# Antibody variants against a DUF2835 family protein

The target was a DUF2835 family protein from Alteromonadaceae: MKTYTFTLNMPYAECQDLYAEQIRFVIVRAHTGEKLQLPKENLKRFLLPNGLVGHFELKVNAQNKIISLQKLHIL

The starting antibody Fv, numbered sequentially along each chain, was: VH: QVQLVQSGAEVKKPGASVKVSCKASGYTFTAHEMHWVRQAPGQGLEWMGWIDPESGKTNYAQKVQGRVTMTADTSTSTAYMDLRSLRSDDTAVYYCARNILGKGLDVWGQGTTVTVSS VL: DIVMTQTPLSLSVTPGQPASISCKSSQSFLGELLELLIYWYLQKPGQPPQLLIYENSNRASGVPDRFSGSGSGTDFTLKISRVEAEDVGIYYCMQDFVTPLTFGQGTKVEIK

The predicted pose of the binder on its target:
Amino acid sequence: MKTYTFTLNMPYAECQDLYAEQIRFVIVRAHTGEKLQLPKENLKRFLLPNGLVGHFELKVNAQNKIISLQKLHIL
Amino acid sequence: QVQLVQSGAEVKKPGASVKVSCKASGYTFTAHEMHWVRQAPGQGLEWMGWIDPESGKTNYAQKVQGRVTMTADTSTSTAYMDLRSLRSDDTAVYYCARNILGKGLDVWGQGTTVTVSS
Amino acid sequence: DIVMTQTPLSLSVTPGQPASISCKSSQSFLGELLELLIYWYLQKPGQPPQLLIYENSNRASGVPDRFSGSGSGTDFTLKISRVEAEDVGIYYCMQDFVTPLTFGQGTKVEIK
């Protein structure tokens, strides 16, 4: 089990690419520096009228399967 | 130890159908997409589509849309690609390949030769 | 569709000499969450493709360090620092960022 954290602060207008059907992935940078490829659907559910904003925790198993992606509160 | 083992070669006439199997072992079959890629003689690699074995969701290349059905049997860890209304330009080696997030198509089956001839 | 264009399409190399293969994508993506990351495969004679490089520059498990990948945007390169006899085959670049997944045309590498 590997845990990563990352932060996003994107206004709604910058999130239009999440709706492009042909795009499969988004790339986020973990606080530890790694580039993380995520299915775009994993992030779309956190999109609000004020954009995609928050601190996130990603857990993956040894086979690179996403176990959980959670928006952290209280920062 | 991850392995994809495909069914044997097929010879078909135009208009027939072929169903290729791909049995997975050494990993959790439902955890990753299974892709199908074909290669005509002397040609490059052509992506045909993928299936998510957990949900059964599929995505097909436009060139084969309407003629292909990809399925997965989770009880046997086996993916299937059914190609109908075969034409001579469907003659190719057909590969299954596992897509693991961040590593592309990392493990491939041995290939299945399908020959379509009159 | 993203077209992946490889050059050269054929390469004849004296053993122990370097080789370099270029892959160019027909488009790049601009955005905070968008980056085209590509993969390199070797298909040895009579075998399925095998992964060499993932996400532009990372060697797959068991791949010798004479193989290296680099590039970003639309321009990507695979280098072999010293070509050996077992490196003979066809090299493909690939992108899986958008559907359809697309491969380069292939570069045939032969020993002279």

Nothing was measured at the bench; all structures and effects on binding were computed predictions.

## The light-chain loops and the heavy-chain centre

The first variant combined light-chain G31R and F97L, and predicted affinity rose. Light-chain Gly31 had made no lasting contact, whereas arginine reached the target's Asp17 to form a salt bridge. The smaller light-chain Leu97 gave up target Ile23 but kept the contact with Phe25 and the backbone hydrogen bond to Arg24. The new charge pair probably helped, although neither change was tested alone. This variant became the incumbent, the design on which further changes were made.

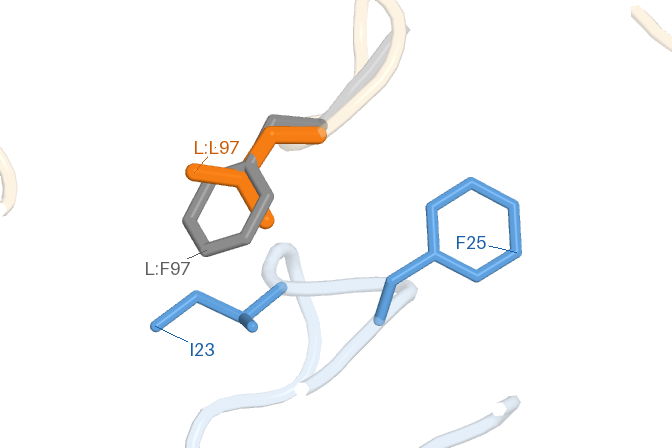
Light-chain F97L, with the old side chain gray, the new one orange, and target Ile23 and Phe25 blue. Here and below, any dashes link polar atoms that lie close in one sampled model; the text goes by what most predictions agree on, which may be fewer bonds.

Heavy-chain N99V and L101W came with light-chain R31P, and the modelled interface deteriorated sharply. In the incumbent, heavy-chain Asn99 hydrogen-bonded to target Arg24, and heavy-chain Leu101 nestled among target Phe25, Gln37, Pro39 and Ile66. Tryptophan may have been too large there, and proline could not pair with Asp17, but the variant could not be placed reliably on the target, leaving the cause uncertain.

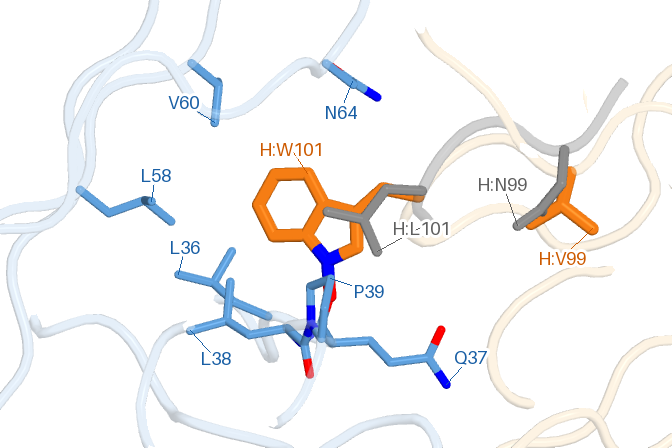
Heavy-chain L101W and N99V, with target Gln37, Pro39 and Asn64.

Heavy-chain Y27F left predicted affinity about level, and the incumbent stayed. Either ring only grazed target Gln63, suggesting that the tyrosine hydroxyl mattered little.

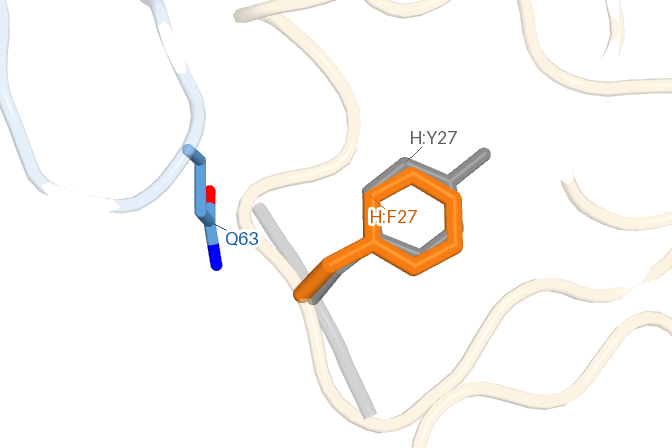
Heavy-chain Y27F, with target Gln63.

A variant with light-chain R31N, L97W and T99E was predicted to bind worse. The antibody sat differently, and light-chain Asn31 and Trp97 found no stable partners. Light-chain Glu99 paired with target Arg29, replacing threonine's backbone bond to Gln22 and contact with Arg24. The new salt bridge apparently could not compensate for the lost arrangement.

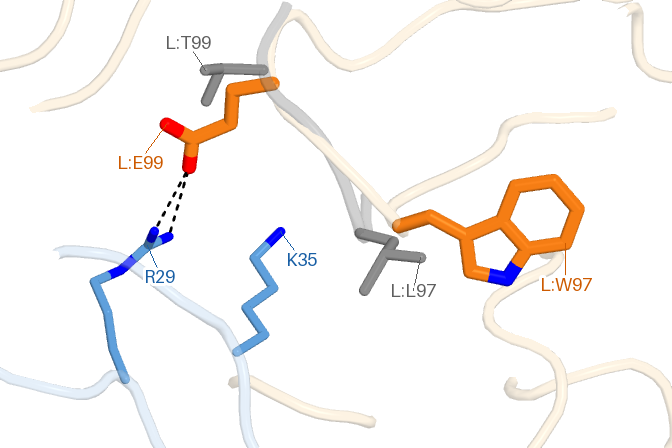
Light-chain T99E and L97W, with target Arg29 and Lys35 and the old binder overlaid on the new pose.

With heavy-chain N99D alone, predicted affinity fell. The hydrogen bond to target Arg24 became a salt bridge, which might look like a gain. However, heavy-chain Glu33 already paired with that arginine, so another acid may have cost more to strip of water than it returned. Light-chain Glu32 also came close to the like-charged target Glu14.

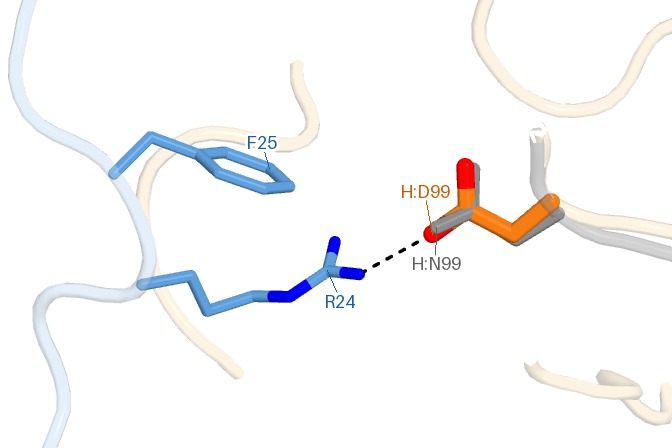
Heavy-chain N99D, with target Arg24 and Phe25.

Light-chain E32P improved the modelled interface greatly and was carried forward. Proline lay against target Met10 just as glutamate had, while light-chain Leu37 gained contact with target Ile27. These contacts hardly explained so large an effect. Proline may have stiffened CDR-L1 in a suitable shape while removing a negative charge from the neighbourhood of target Glu14.

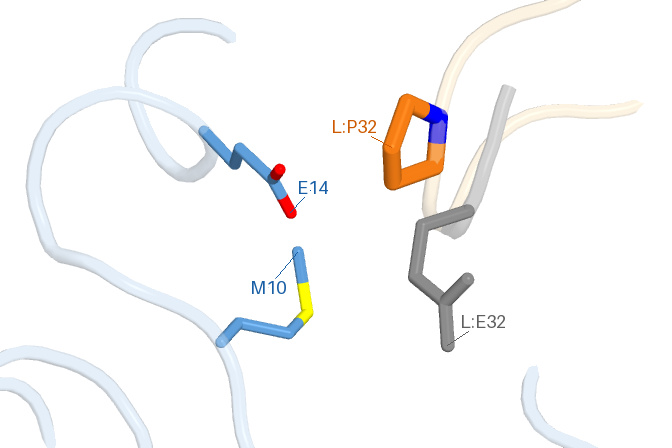
Light-chain E32P, with target Met10 and Glu14.

Heavy-chain A31D and N99H were joined by light-chain L30D; predicted affinity rose, and all three entered the incumbent. Heavy-chain His99 traded the hydrogen bond to target Arg24 for packing against Phe25, a natural partner for a flat ring. Heavy-chain position 31 still touched target Lys65, and light-chain position 30 still had no regular partner. Heavy-chain Arg98 and Ile100 also engaged target Gln63. No single change could be credited.

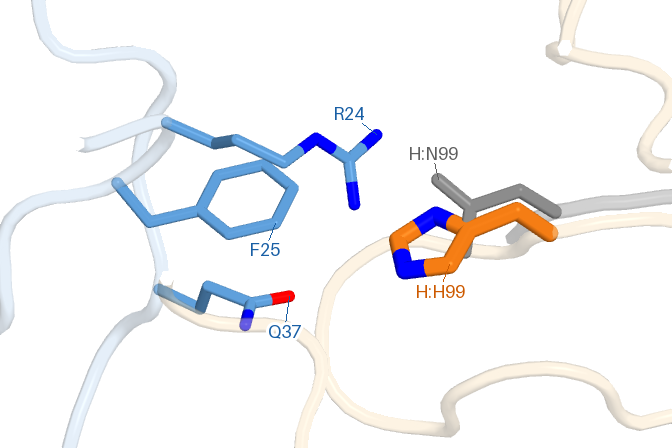
Heavy-chain N99H, with target Arg24, Phe25 and Gln37.

## Around the target's Lys35 and Gln37

Pairing heavy-chain H99M with light-chain E35W gave a variant predicted to bind worse. Methionine only brushed target Arg24 and Phe25, where histidine had rested on the aromatic ring. Tryptophan covered target Ile27 and Lys35 but could not reproduce glutamate's salt bridge to that lysine. Either loss could have been responsible.

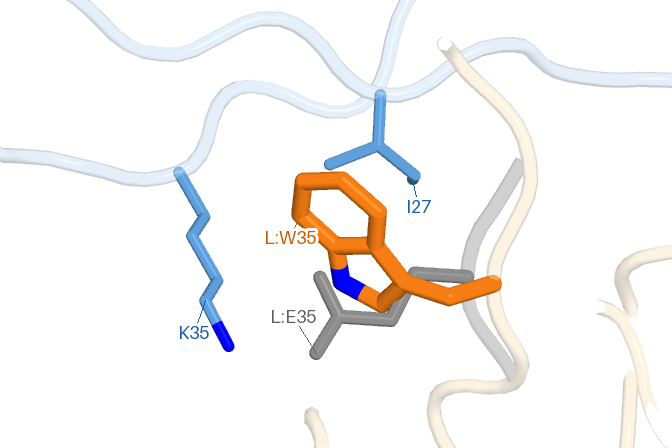
Light-chain E35W, with target Ile27 and Lys35.

Heavy-chain G102D with light-chain R31K made no appreciable difference to predicted affinity, and neither was kept. Aspartate preserved glycine's backbone hydrogen bond to target Gln37, bonded to that residue's backbone as well, and touched Leu36. Lysine maintained the salt bridge to target Asp17. Heavy-chain Leu101 lost its contact with Gln37, perhaps offsetting the additions.

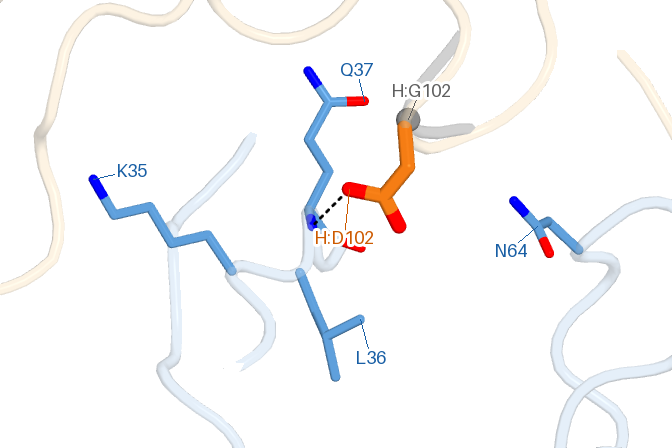
Heavy-chain G102D, with target Leu36 and Gln37.

When heavy-chain D31W accompanied light-chain E35W, the modelled interface deteriorated. Heavy-chain Trp31 reached target Gln63 as well as Lys65, but hydrogen bonds from heavy-chain Arg98 to Gln63 and from light-chain Asp96 to target Arg24 disappeared. The salt bridge to target Lys35 was again missing, making its loss a plausible common cause.

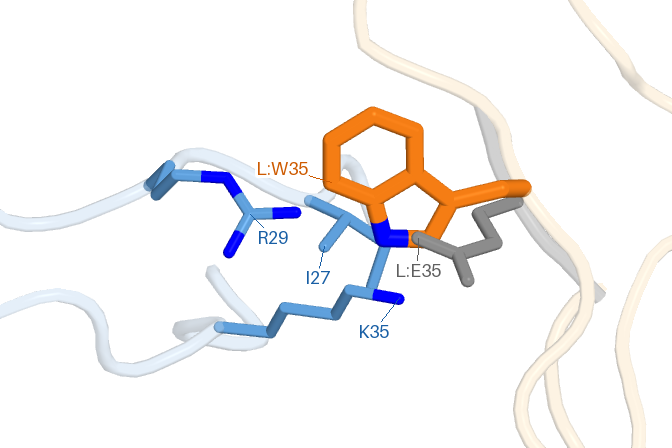
Light-chain E35W, with target Ile27, Arg29 and Lys35.

## The target's Met10 patch and the CDR-H3 contacts

The light-chain L33W variant was predicted to bind about as well as the incumbent, which stayed in place. Like leucine, tryptophan contacted target Met10 and Val26 and made a backbone hydrogen bond with Ile27. It also reached Cys15, Leu18 and Leu52 and hydrogen-bonded to Asp17, while heavy-chain Gly102 lost its bond to target Gln37. The patch seemed to accommodate bulk without rewarding it.

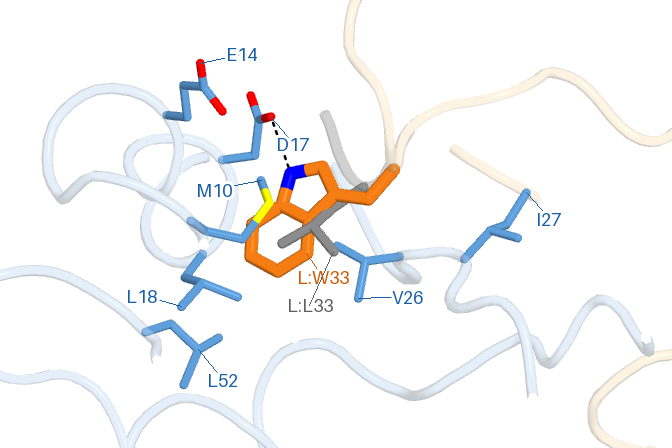
Light-chain L33W, with target Met10, Asp17, Leu18, Val26 and Leu52.

With heavy-chain H99D and I100V plus light-chain E35K, predicted affinity fell steeply. Aspartate exchanged packing on target Phe25 for a salt bridge to Arg24, and the shorter valine scarcely reached Gln63. The light-chain charge reversal removed the salt bridge to target Lys35 and may have introduced repulsion. Several penalties probably added up.

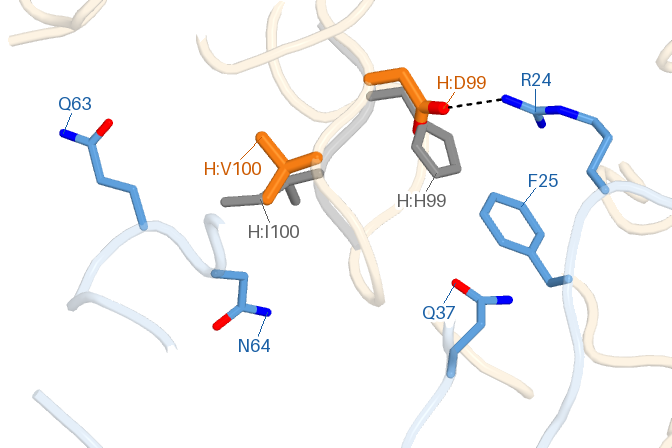
Heavy-chain H99D and I100V, with target Arg24, Phe25 and Gln63.

Heavy-chain H32T and G102Y, together with light-chain L33F, produced a variant predicted to bind worse. Tyrosine spread over target Leu36, Gln37 and Asn64, and phenylalanine added contacts with Glu14, Cys15 and Leu18. However, threonine lacked histidine's contact with target Lys65, and heavy-chain Arg98 and Leu101 let go of Gln63 and Gln37, respectively. The added packing may have come at the expense of better-placed interactions.

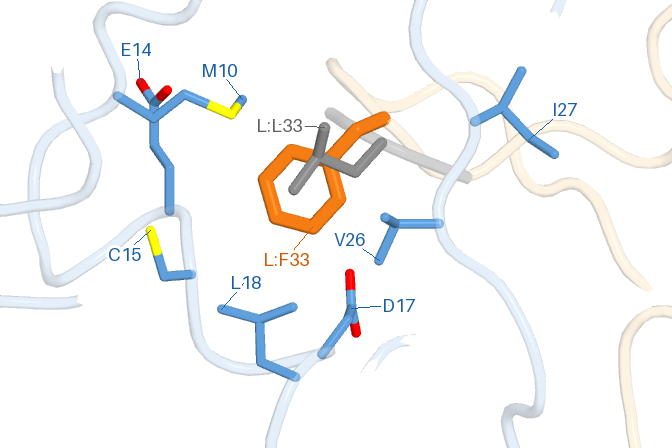
Light-chain L33F, with target Met10, Glu14, Cys15, Leu18 and Val26.

## Around the target's Arg24, Phe25 and Ile27

After heavy-chain H35S and light-chain E55W, the modelled interface deteriorated. Serine lost histidine's faint contact with target Arg24. Tryptophan lay across target Ile27, Lys35, Leu36 and Gln37, a surface glutamate had only skimmed. Meanwhile, light-chain Asp96 and Leu97 lost their backbone hydrogen bonds to Arg24, which may have outweighed the extra packing.

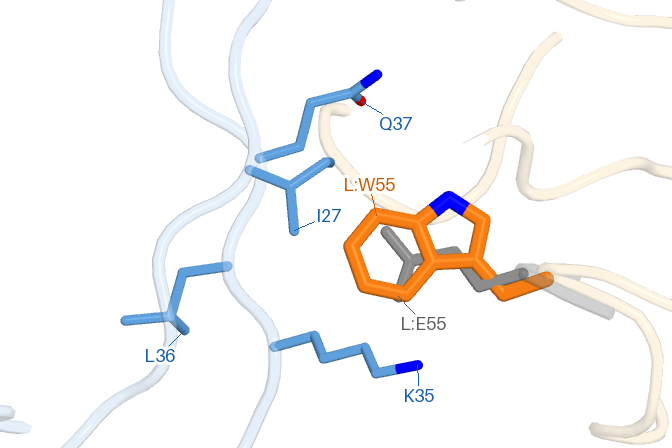
Light-chain E55W, with target Ile27, Lys35, Leu36 and Gln37.

Heavy-chain H99S with light-chain D96Q and L97Y was predicted to bind far worse. Serine no longer reached target Phe25. Glutamine touched that ring but lacked aspartate's backbone bond to Arg24, while tyrosine kept leucine's contacts and added Ile27. Light-chain Leu101 also came away from Arg24, so a disturbed fit around Arg24 and Phe25 was a likely explanation.

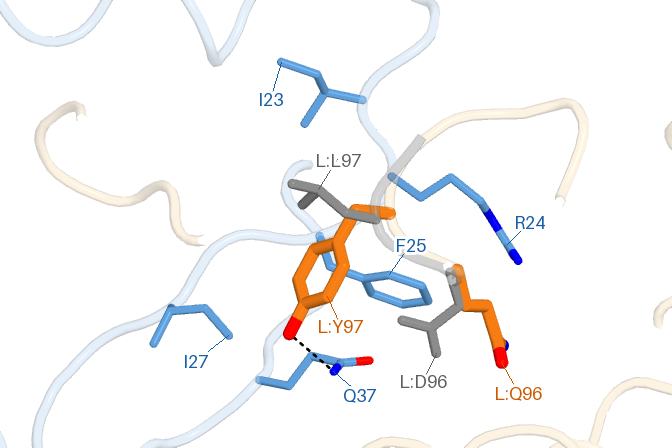
Light-chain L97Y and D96Q, with target Arg24, Phe25 and Ile27.

## The whole interface

The best design carried heavy-chain A31D and N99H and light-chain L30D, G31R, E32P and F97L. It was predicted to bind far better than the start, with a confidently modelled interface.

Its sequence was: VH: QVQLVQSGAEVKKPGASVKVSCKASGYTFTDHEMHWVRQAPGQGLEWMGWIDPESGKTNYAQKVQGRVTMTADTSTSTAYMDLRSLRSDDTAVYYCARHILGKGLDVWGQGTTVTVSS VL: DIVMTQTPLSLSVTPGQPASISCKSSQSFDRPLLELLIYWYLQKPGQPPQLLIYENSNRASGVPDRFSGSGSGTDFTLKISRVEAEDVGIYYCMQDLVTPLTFGQGTKVEIK

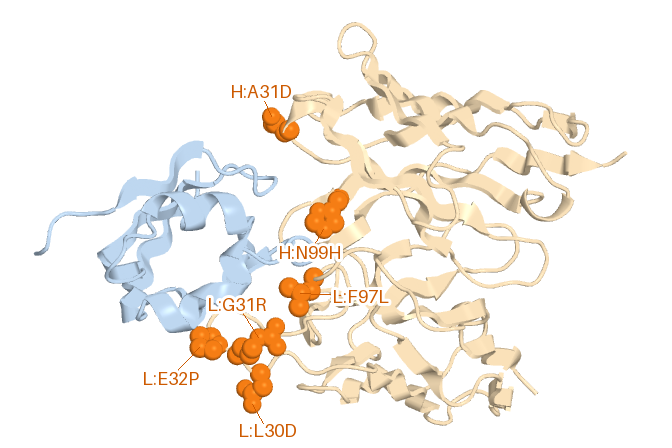
The final complex, with the target pale blue, the binder pale orange and side chains that differ from the start as orange spheres.

The predictions favored a binder built around target Arg24 and Phe25. Heavy-chain Glu33 supplied the countercharge, light-chain positions 96 and 97 supplied backbone hydrogen bonds, and heavy-chain His99 and Leu101 joined light-chain Leu97 against the aromatic ring. In light-chain CDR-L1, the clearest preference was proline at 32. The better designs also had a positive side chain at 31 for target Asp17, a hydrophobic one at 33 for Met10 and Val26, and glutamate at 35 for Lys35. Heavy-chain Glu54 paired with target Lys65 but was never varied.

The predictions disfavored aspartate at heavy-chain 99 and, on evidence from combined changes only, replacing light-chain Glu35 or loosening the backbone bonds to Arg24. Extra aromatic bulk often added contacts, but no variant that introduced tryptophan or tyrosine was predicted to bind better.